Designing a nanobody against a Streptomyces RelE/ParE family toxin

The target is a RelE/ParE family toxin from a Streptomyces type II toxin-antitoxin system. The modelled binding site spans several beta strands, neighbouring loops and a little helix, mixing hydrophobic side chains with charged ones.

The target sequence, which may be one domain of the protein, is: MSADWHWDYDPDHEHVAGGIPGHVVAEVERLASQLVDLARTGIDVSDFGNGPRPGGLRRMDAAGGWFYFLVAPRATLIIIVRIVPPFDAL

The binder starts as this nanobody: QVQLVESGGGLVQPGGSLRLSCAASGFNFNDAFSNWVRQPPGKGLEWVSDITPHRGIETYVDSVEGRFTIIRDNDKKMVYLQMTSLKTEDTAVYYCAKDGFDSGGDPEYHEGQGTQVTVSS

Predicted structure:
């Protein structure tokens, strides 16, 4: 039910986090790990973050920017799909 | 211009099956999330399913889990929703939608005009 939750990138680290400042990536990954930890305790994290409607693609603030993620309970997976750094971190 | 055109809706009996199609154009389909949302009579929009653009990871609202399957075809720029074991509660207008980002990185959401699914005995 909850044992094998993890997070990952879609398609991969280079595609999503390549070129993003390291401190922004580190904060995104820390937040994703916190979501995984909560899910492993049995908390339903599917509606965490913000979106135009319940479920689906979620958004969460990080390091002055934000990132987008999807919660896939059947795969026990939190999927990071895009990181948007703050303008002044470029 | 972004276009999403749904088709395949209709009237079906409980327990029946139906396959919705969505033809997409005017954007980089291969990098966009494809999803289905629905609006039951007199209610707000309800997210139904997503599929990730690269790894094809599917997610579903609990009420359709095991009954609906989202399918994406990147070559044809098509998204489908295969619905089985339909219930009267599935009656809704179904919209194909994209989530994604414009060339400047800003969030961007579009949906089509919808296709009616009516499940009634």
């Amino acid at each position: 039910m909850s044992a094998d939750w993890h997070w990952d990138y879609d398609p991969d680290h280079e595609h999503v986090a390549g070129g993003i400042p390291g401190h922004v990536v580190a904060e995104v990954e820390r937040l994703a790990s916190q979501l995984v930890d909560l899910a492993r305790t049995g908390i339903d994290v599917s509606d965490f973050g913000n979106g135009p409607r319940p479920g689906g693609l979620r958004r969460m603030d990080a390091a002055g920017g934000w990132f987008y993620f999807l919660v896939a309970p059947r795969a026990t997976l939190i999927i990071i799909v895009r990181i948007v750094p703050p303008f002044d971190a470029l | 211009q972004v276009q999403l055109v749904e088709s395949g809706g209709g009237l079906v009996q409980p327990g029946g099956s139906l396959r919705l199609s969505c033809a997409a154009s005017g954007f980089n389909f291969n990098d966009a999330f494809s999803n289905w949302v629905r609006q039951p009579p007199g209610k707000g929009l309800e997210w139904v399913s997503d599929i990730t653009p690269h790894r094809g990871i599917e997610t579903y609202v609990d009420s359709v889990e095991g009954r609906f399957t989202i399918i994406r075809d990147n070559d044809k720029k098509m998204v489908y929703l295969q619905m089985t074991s339909l219930k009267t509660e599935d009656t809704a207008v179904y919209y194909c939608a994209k989530d994604g980002f414009d060339s400047g990185g800003d969030p961007e959401y579009h949906e089509g005009q919808g296709t009616q699914v009516t499940v009634s005995s």

Numbering runs sequentially along each chain and follows no antibody scheme. Every structure and binding effect here comes from computation, not from experiment.

In the starting model, binder Phe33 rests on the target's hydrophobic Leu57, Leu70 and Val81. In the binder's second recognition loop, CDR2, Arg55 forms a salt bridge with target Asp8, while Phe101 and Pro107 of its CDR3 lie against target Tyr68. Each mutant is made from the running best, initially this design, and compared with it.

What does T52H, in CDR2, do to binding?

Prediction: It impairs binding severely, and the starting design stays. Binder Thr52 only grazes target Asp10, Leu70 and Ile79. With histidine, the nanobody cannot be placed reliably, so there are no new contacts to interpret. The ring may simply need more room than the position offers.

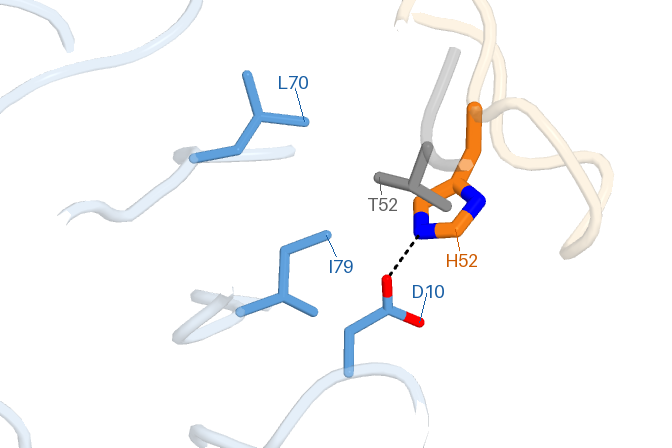
T52H is shown with target Asp10, Leu70 and Ile79, with the old side chain gray, the new one orange and target residues blue. Dashes in these pictures mark polar contacts in a single prediction; some don't hold up in repeat predictions, and the text doesn't count them.

Does the D50E mutant bind more tightly or more loosely than the running best?

Prediction: Neither; it binds about as well, and Asp50 stays. At the base of CDR2, either acid lightly brushes target Gly56, Leu57 and Leu70. Glutamate keeps the charge and adds a methylene group, but the extra reach finds no new partner.

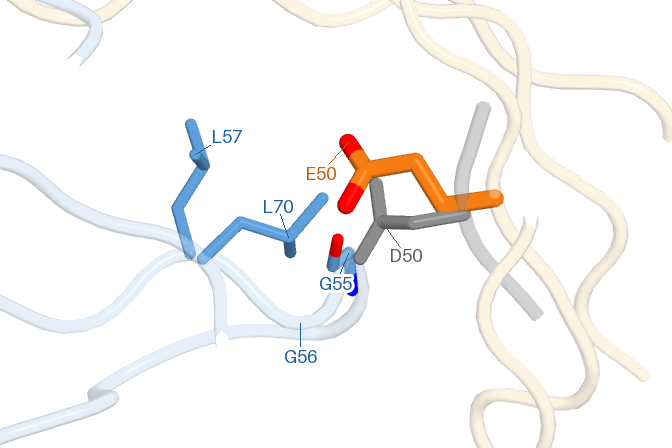
D50E is shown with target Gly55, Gly56, Leu57 and Leu70.

In what direction, if any, would G100N in CDR3 move binding?

Prediction: Upward, making this mutant the running best. Neither glycine nor asparagine holds a steady contact with the target here, although binder Asp106 gains a hydrogen bond to target Tyr68. Asparagine allows fewer backbone shapes than glycine, so it may help indirectly by steering the loop.

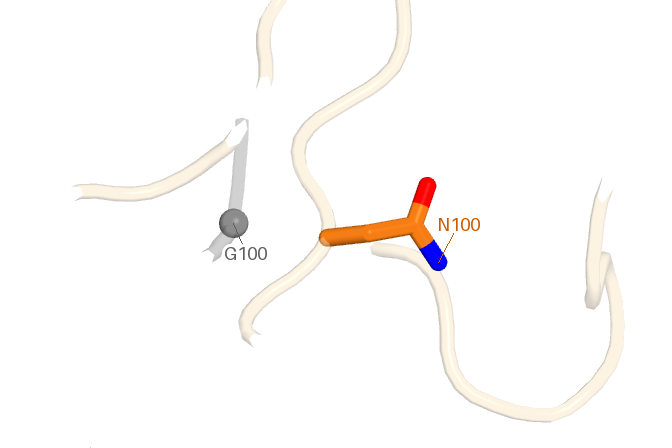
G100N is shown with no target residue near enough to draw.

How does F101I, in CDR3, affect binding?

Prediction: It impairs binding, so Phe101 stays. The phenylalanine lies against target Leu57, Tyr68, Val81 and Arg82. Isoleucine loses Val81 but keeps the others, and its backbone hydrogen-bonds to target Arg82. Other contacts rearrange, with binder Asp106 losing its bond to target Tyr68. A broad aromatic ring probably spans this surface better than a branched chain.

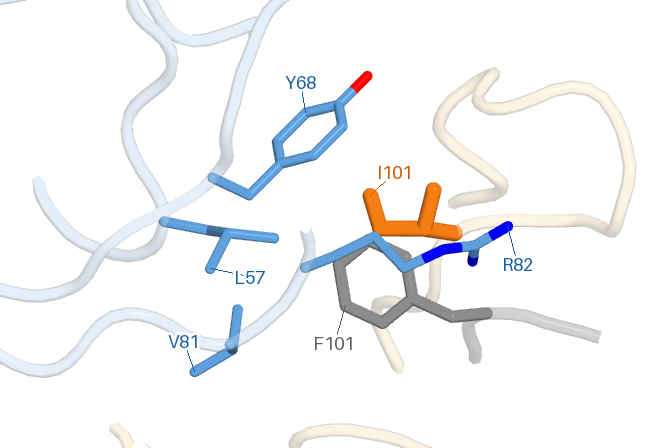
F101I is shown with target Leu57, Tyr68, Val81 and Arg82.

Would R55K, in CDR2, tighten or loosen the nanobody's hold?

Prediction: Neither; the hold is about the same, and Arg55 stays. Lysine preserves the salt bridge to target Asp8 and the hydrogen bond to the backbone of target Tyr9. It gives up target Pro11, while its own backbone gains a hydrogen bond to target Asp10. A long, positively charged side chain of either kind seems to serve.

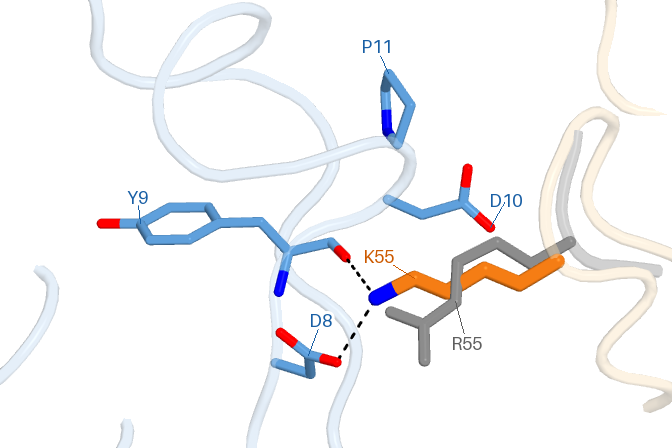
R55K is shown with target Asp8, Tyr9, Asp10 and Pro11.

Which way, if any, does G105D in CDR3 move binding?

Prediction: It stays about where it is, and Gly105 remains. Glycine skims target Tyr68, Arg82 and Val84, whereas aspartate settles against Val84. A valine side chain offers a carboxylate no polar partner, which may be why the closer contact brings no clear gain.

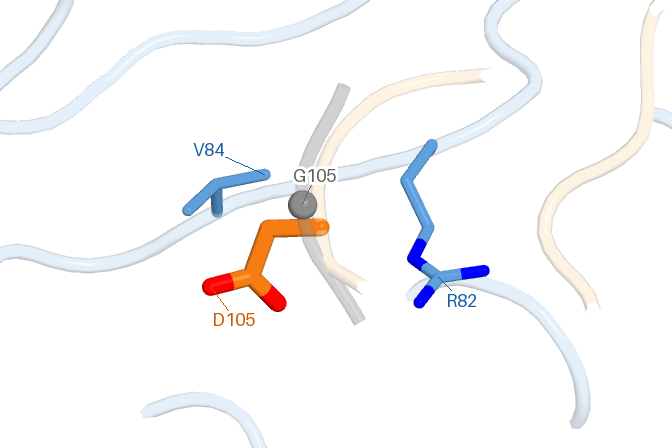
G105D is shown with target Arg82 and Val84.

What does P107F, further along CDR3, do to binding?

Prediction: It weakens binding and is set aside. Proline sits against target Leu57 and Tyr68; phenylalanine keeps Tyr68 but trades Leu57 for target Pro52. Binder Phe101 also loses target Leu57, and the hydrogen bond to target Tyr68 passes from binder Asp106 to the backbone of binder Gly105. The bulky ring may disturb its neighbours' fit.

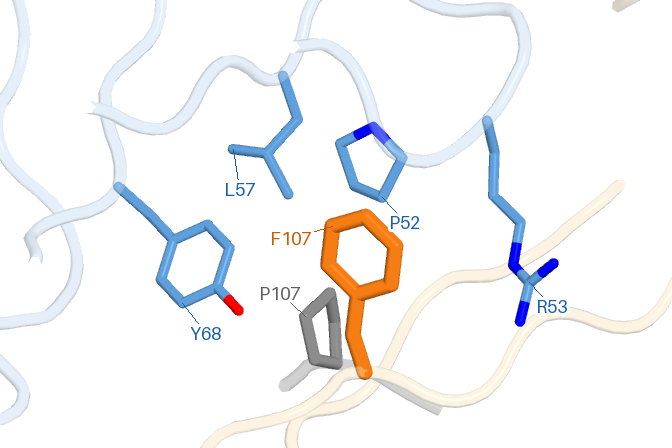
P107F is shown with target Pro52, Arg53, Leu57 and Tyr68.

Does the F101V mutant bind more tightly or more loosely than the running best?

Prediction: More loosely, so Phe101 is kept. Valine retains target Leu57 and Arg82, adding a backbone hydrogen bond to the latter, but no longer reaches target Tyr68 or Val81. As with isoleucine, hydrophobicity alone appears not to replace the ring's breadth.

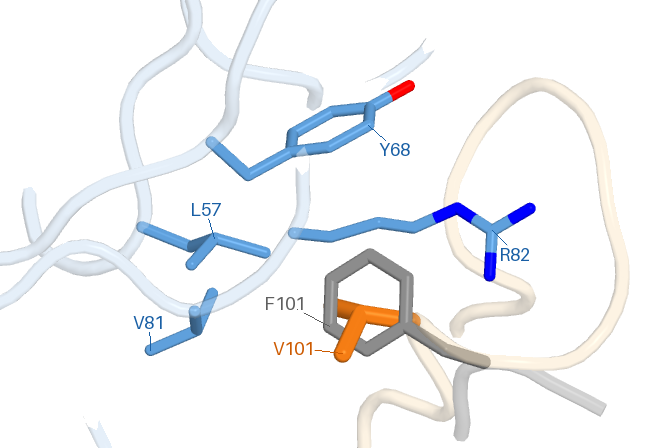
F101V is shown with target Leu57, Tyr68, Val81 and Arg82.

In what direction, if any, would E108L, near the end of CDR3, move binding?

Prediction: Upward, and it joins G100N in the running best. Glutamate has no lasting target contact, and leucine only brushes target Arg53 and Leu57. Elsewhere, binder Trp47, Asp50 and Thr52 gain packing against target Arg53, Leu70 and Asp10, respectively. Binder Asp99 loses target Leu57, and binder Asp106 loses its bond to target Tyr68, so that bond seems dispensable. The benefit may come from how the wider interface settles.

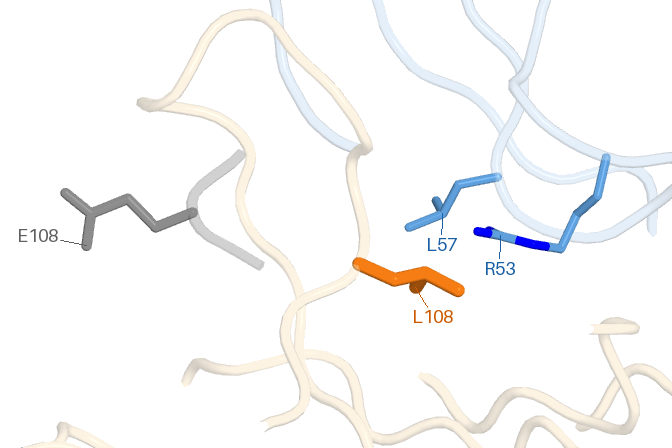
E108L is shown with target Arg53 and Leu57, with the old binder overlaid on the new pose.

What effect does G104S, in the middle of CDR3, have on binding?

Prediction: It impairs binding greatly, and Gly104 stays. Glycine lightly touches target Arg59, Trp66 and Tyr68. With serine the nanobody shifts, and the residue skims target Trp66, Arg82 and Val84. New salt bridges form to target Arg53 and Arg74, but binder Asp102 loses its bridge to target Arg82, and packing by binder Asp50 and Asp106 is lost. The loop may need glycine's small size or backbone freedom.

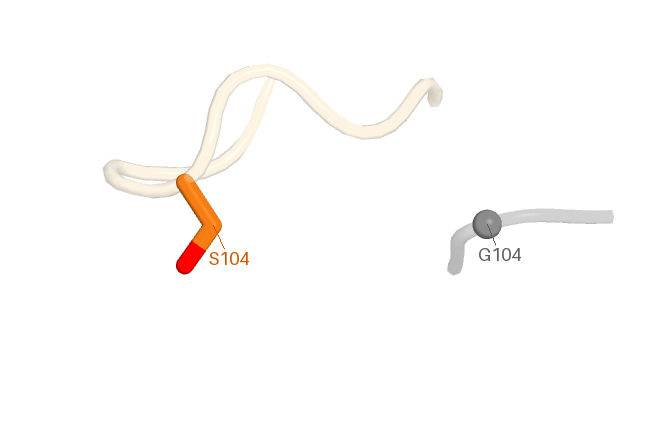
G104S is shown with the old binder overlaid on the new pose and no target residue near enough to draw.

Would D106N, in CDR3, make binding tighter or looser?

Prediction: Much looser, so Asp106 stays. The aspartate rests on target Pro52 and forms a salt bridge with target Arg53, while neutral asparagine keeps no stable contact. Binder Asp50, Asp102 and Pro107 also lose their respective contacts with target Leu70, Arg82 and Leu57. The missing charge is a tempting explanation, but this mutant cannot separate it from those wider changes.

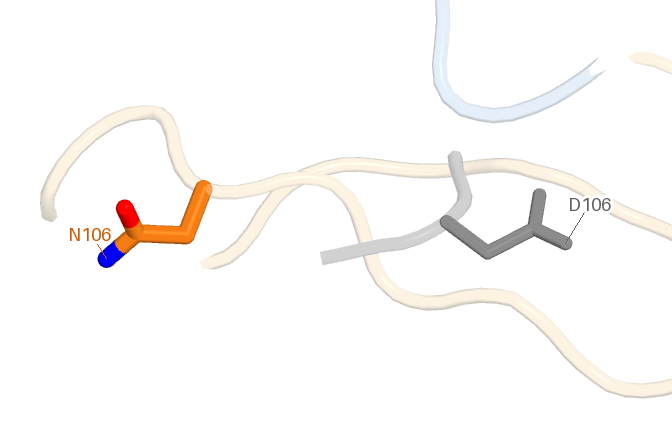
D106N is shown with the old binder overlaid on the new pose and no target residue within drawing range.

Which way, if any, would P107E move binding?

Prediction: It stays roughly put, and Pro107 remains. Glutamate gives up proline's contacts with target Pro52, Leu57 and Tyr68, and some other contacts go too. However, binder Leu108 takes up target Pro52 and Tyr68, and binder Asp106 gains a salt bridge to target Arg59. The leucine, absent when phenylalanine was tried here, may be compensating.

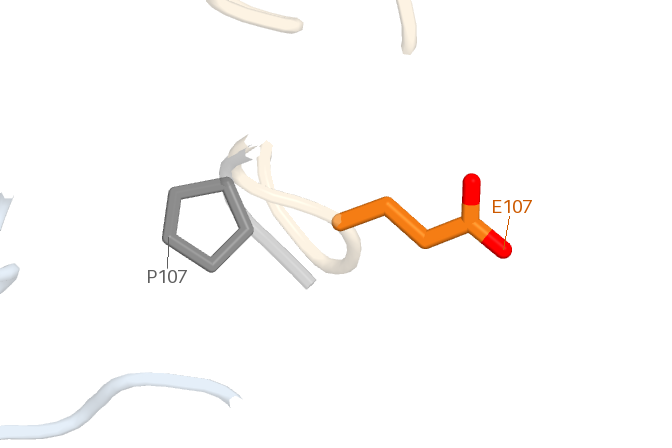
P107E is shown with the old binder overlaid on the new pose and no target residue close enough to appear.

What does T52K do to binding?

Prediction: It impairs binding severely and is dropped. In the running best, binder Thr52 nestles against target Asp10 and hydrogen-bonds to it. Lysine makes a salt bridge there, but binder His54 loses target Pro11, binder Phe33 loses target Leu70, and binder Trp47 rearranges its contacts. An attractive charge pair apparently cannot pay for fitting in so long a side chain.

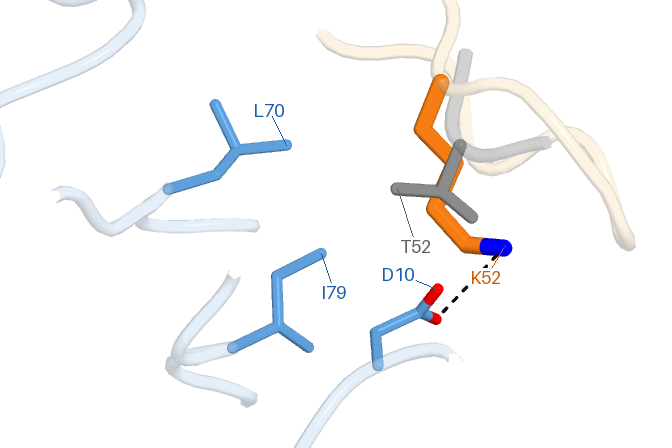
T52K is shown with target Asp10, Leu70 and Ile79.

Does the D106W mutant bind more tightly or more loosely than the running best?

Prediction: Neither; it binds about as well, and Asp106 stays. Like asparagine, tryptophan loses target Pro52 and Arg53, so lost charge alone cannot explain D106N. Here binder Leu108 picks up target Pro52, Leu57 and Tyr68 as binder Pro107 releases the latter two. Keeping that patch covered may matter more than which residue covers it.

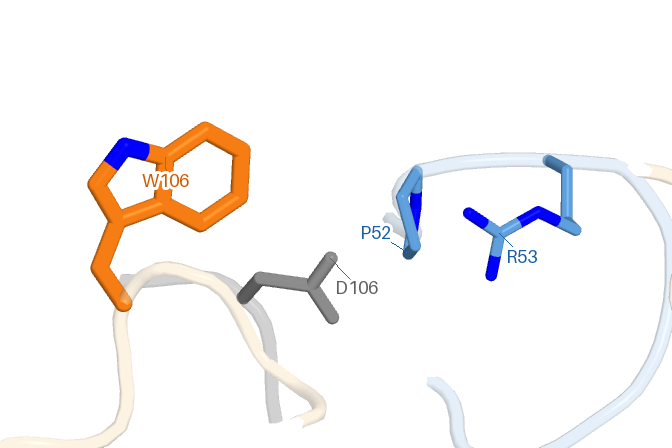
D106W is shown with target Pro52 and Arg53.

In what direction, if any, would T52Y move binding?

Prediction: Downward, so Thr52 stays. Tyrosine hydrogen-bonds to the backbone of threonine's partner, target Asp10, and extends to target Ile79 and Val81. Nearby, binder Asp50 loses target Leu70, and binder Arg55 swaps its backbone hydrogen bond to target Asp10 for a salt bridge. Histidine, lysine and tyrosine are all larger than threonine, suggesting that size is the shared problem.

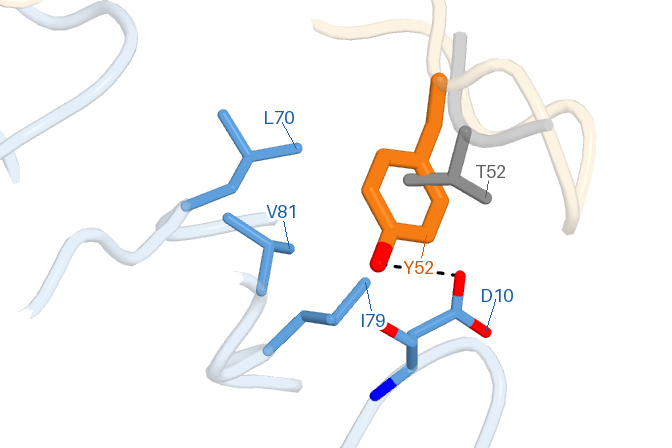
T52Y is shown with target Asp10, Leu70, Ile79 and Val81.

How does F33V, in CDR1, affect binding?

Prediction: It enhances binding and enters the running best. Phenylalanine contacts target Leu70 and Val81, and valine keeps only Val81. Meanwhile, binder Asp31 gains a hydrogen bond to target His15, and binder Glu58 gains a salt bridge to target Arg74. The smaller side chain may let the nanobody sit where these polar partners can meet.

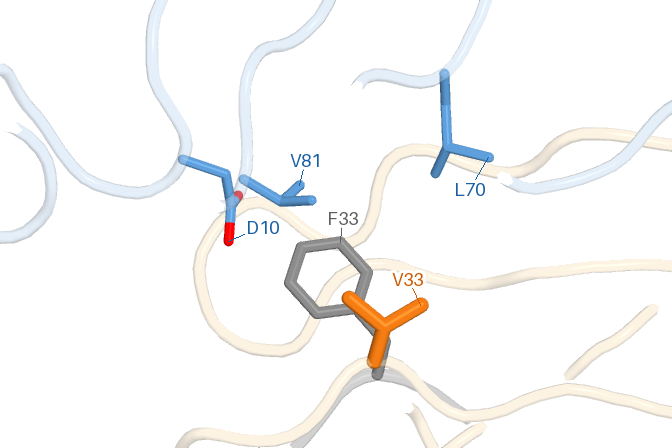
F33V is shown with target Asp10, Leu70 and Val81.

The best design overall is F33V/G100N/E108L, which has a confidently modelled interface and is predicted to bind far better than the start.

Its sequence is: QVQLVESGGGLVQPGGSLRLSCAASGFNFNDAVSNWVRQPPGKGLEWVSDITPHRGIETYVDSVEGRFTIIRDNDKKMVYLQMTSLKTEDTAVYYCAKDNFDSGGDPLYHEGQGTQVTVSS

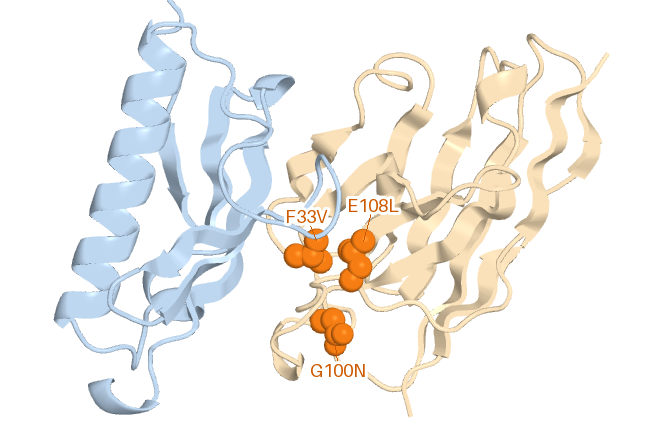
The whole final complex is shown with the target pale blue, the binder pale orange and side chains that differ from the start as orange spheres.

What, then, does this target want from a binder? Around target Asp8 to Pro11, the predictions favor a small hydrogen-bonding threonine at binder position 52 and a positive arginine or lysine at 55. Across target Leu57, Tyr68, Val81 and Arg82 they favor the aromatic ring of binder Phe101, while compact valine suits binder position 33. Binder Asp31, Glu58 and Glu65 add polar links to target His15 and Arg74, though no mutation tests them directly.

Elsewhere in the binder's CDR3, the predictions favor Asn100, Gly104 and Leu108, probably for their influence on the surrounding fit. Binder positions 106 and 107 tolerate change in the mutants where Leu108 covers target Pro52 and Tyr68. The predictions argue against large side chains at binder position 52, isoleucine or valine at 101, serine at 104, asparagine at 106 and phenylalanine at 107.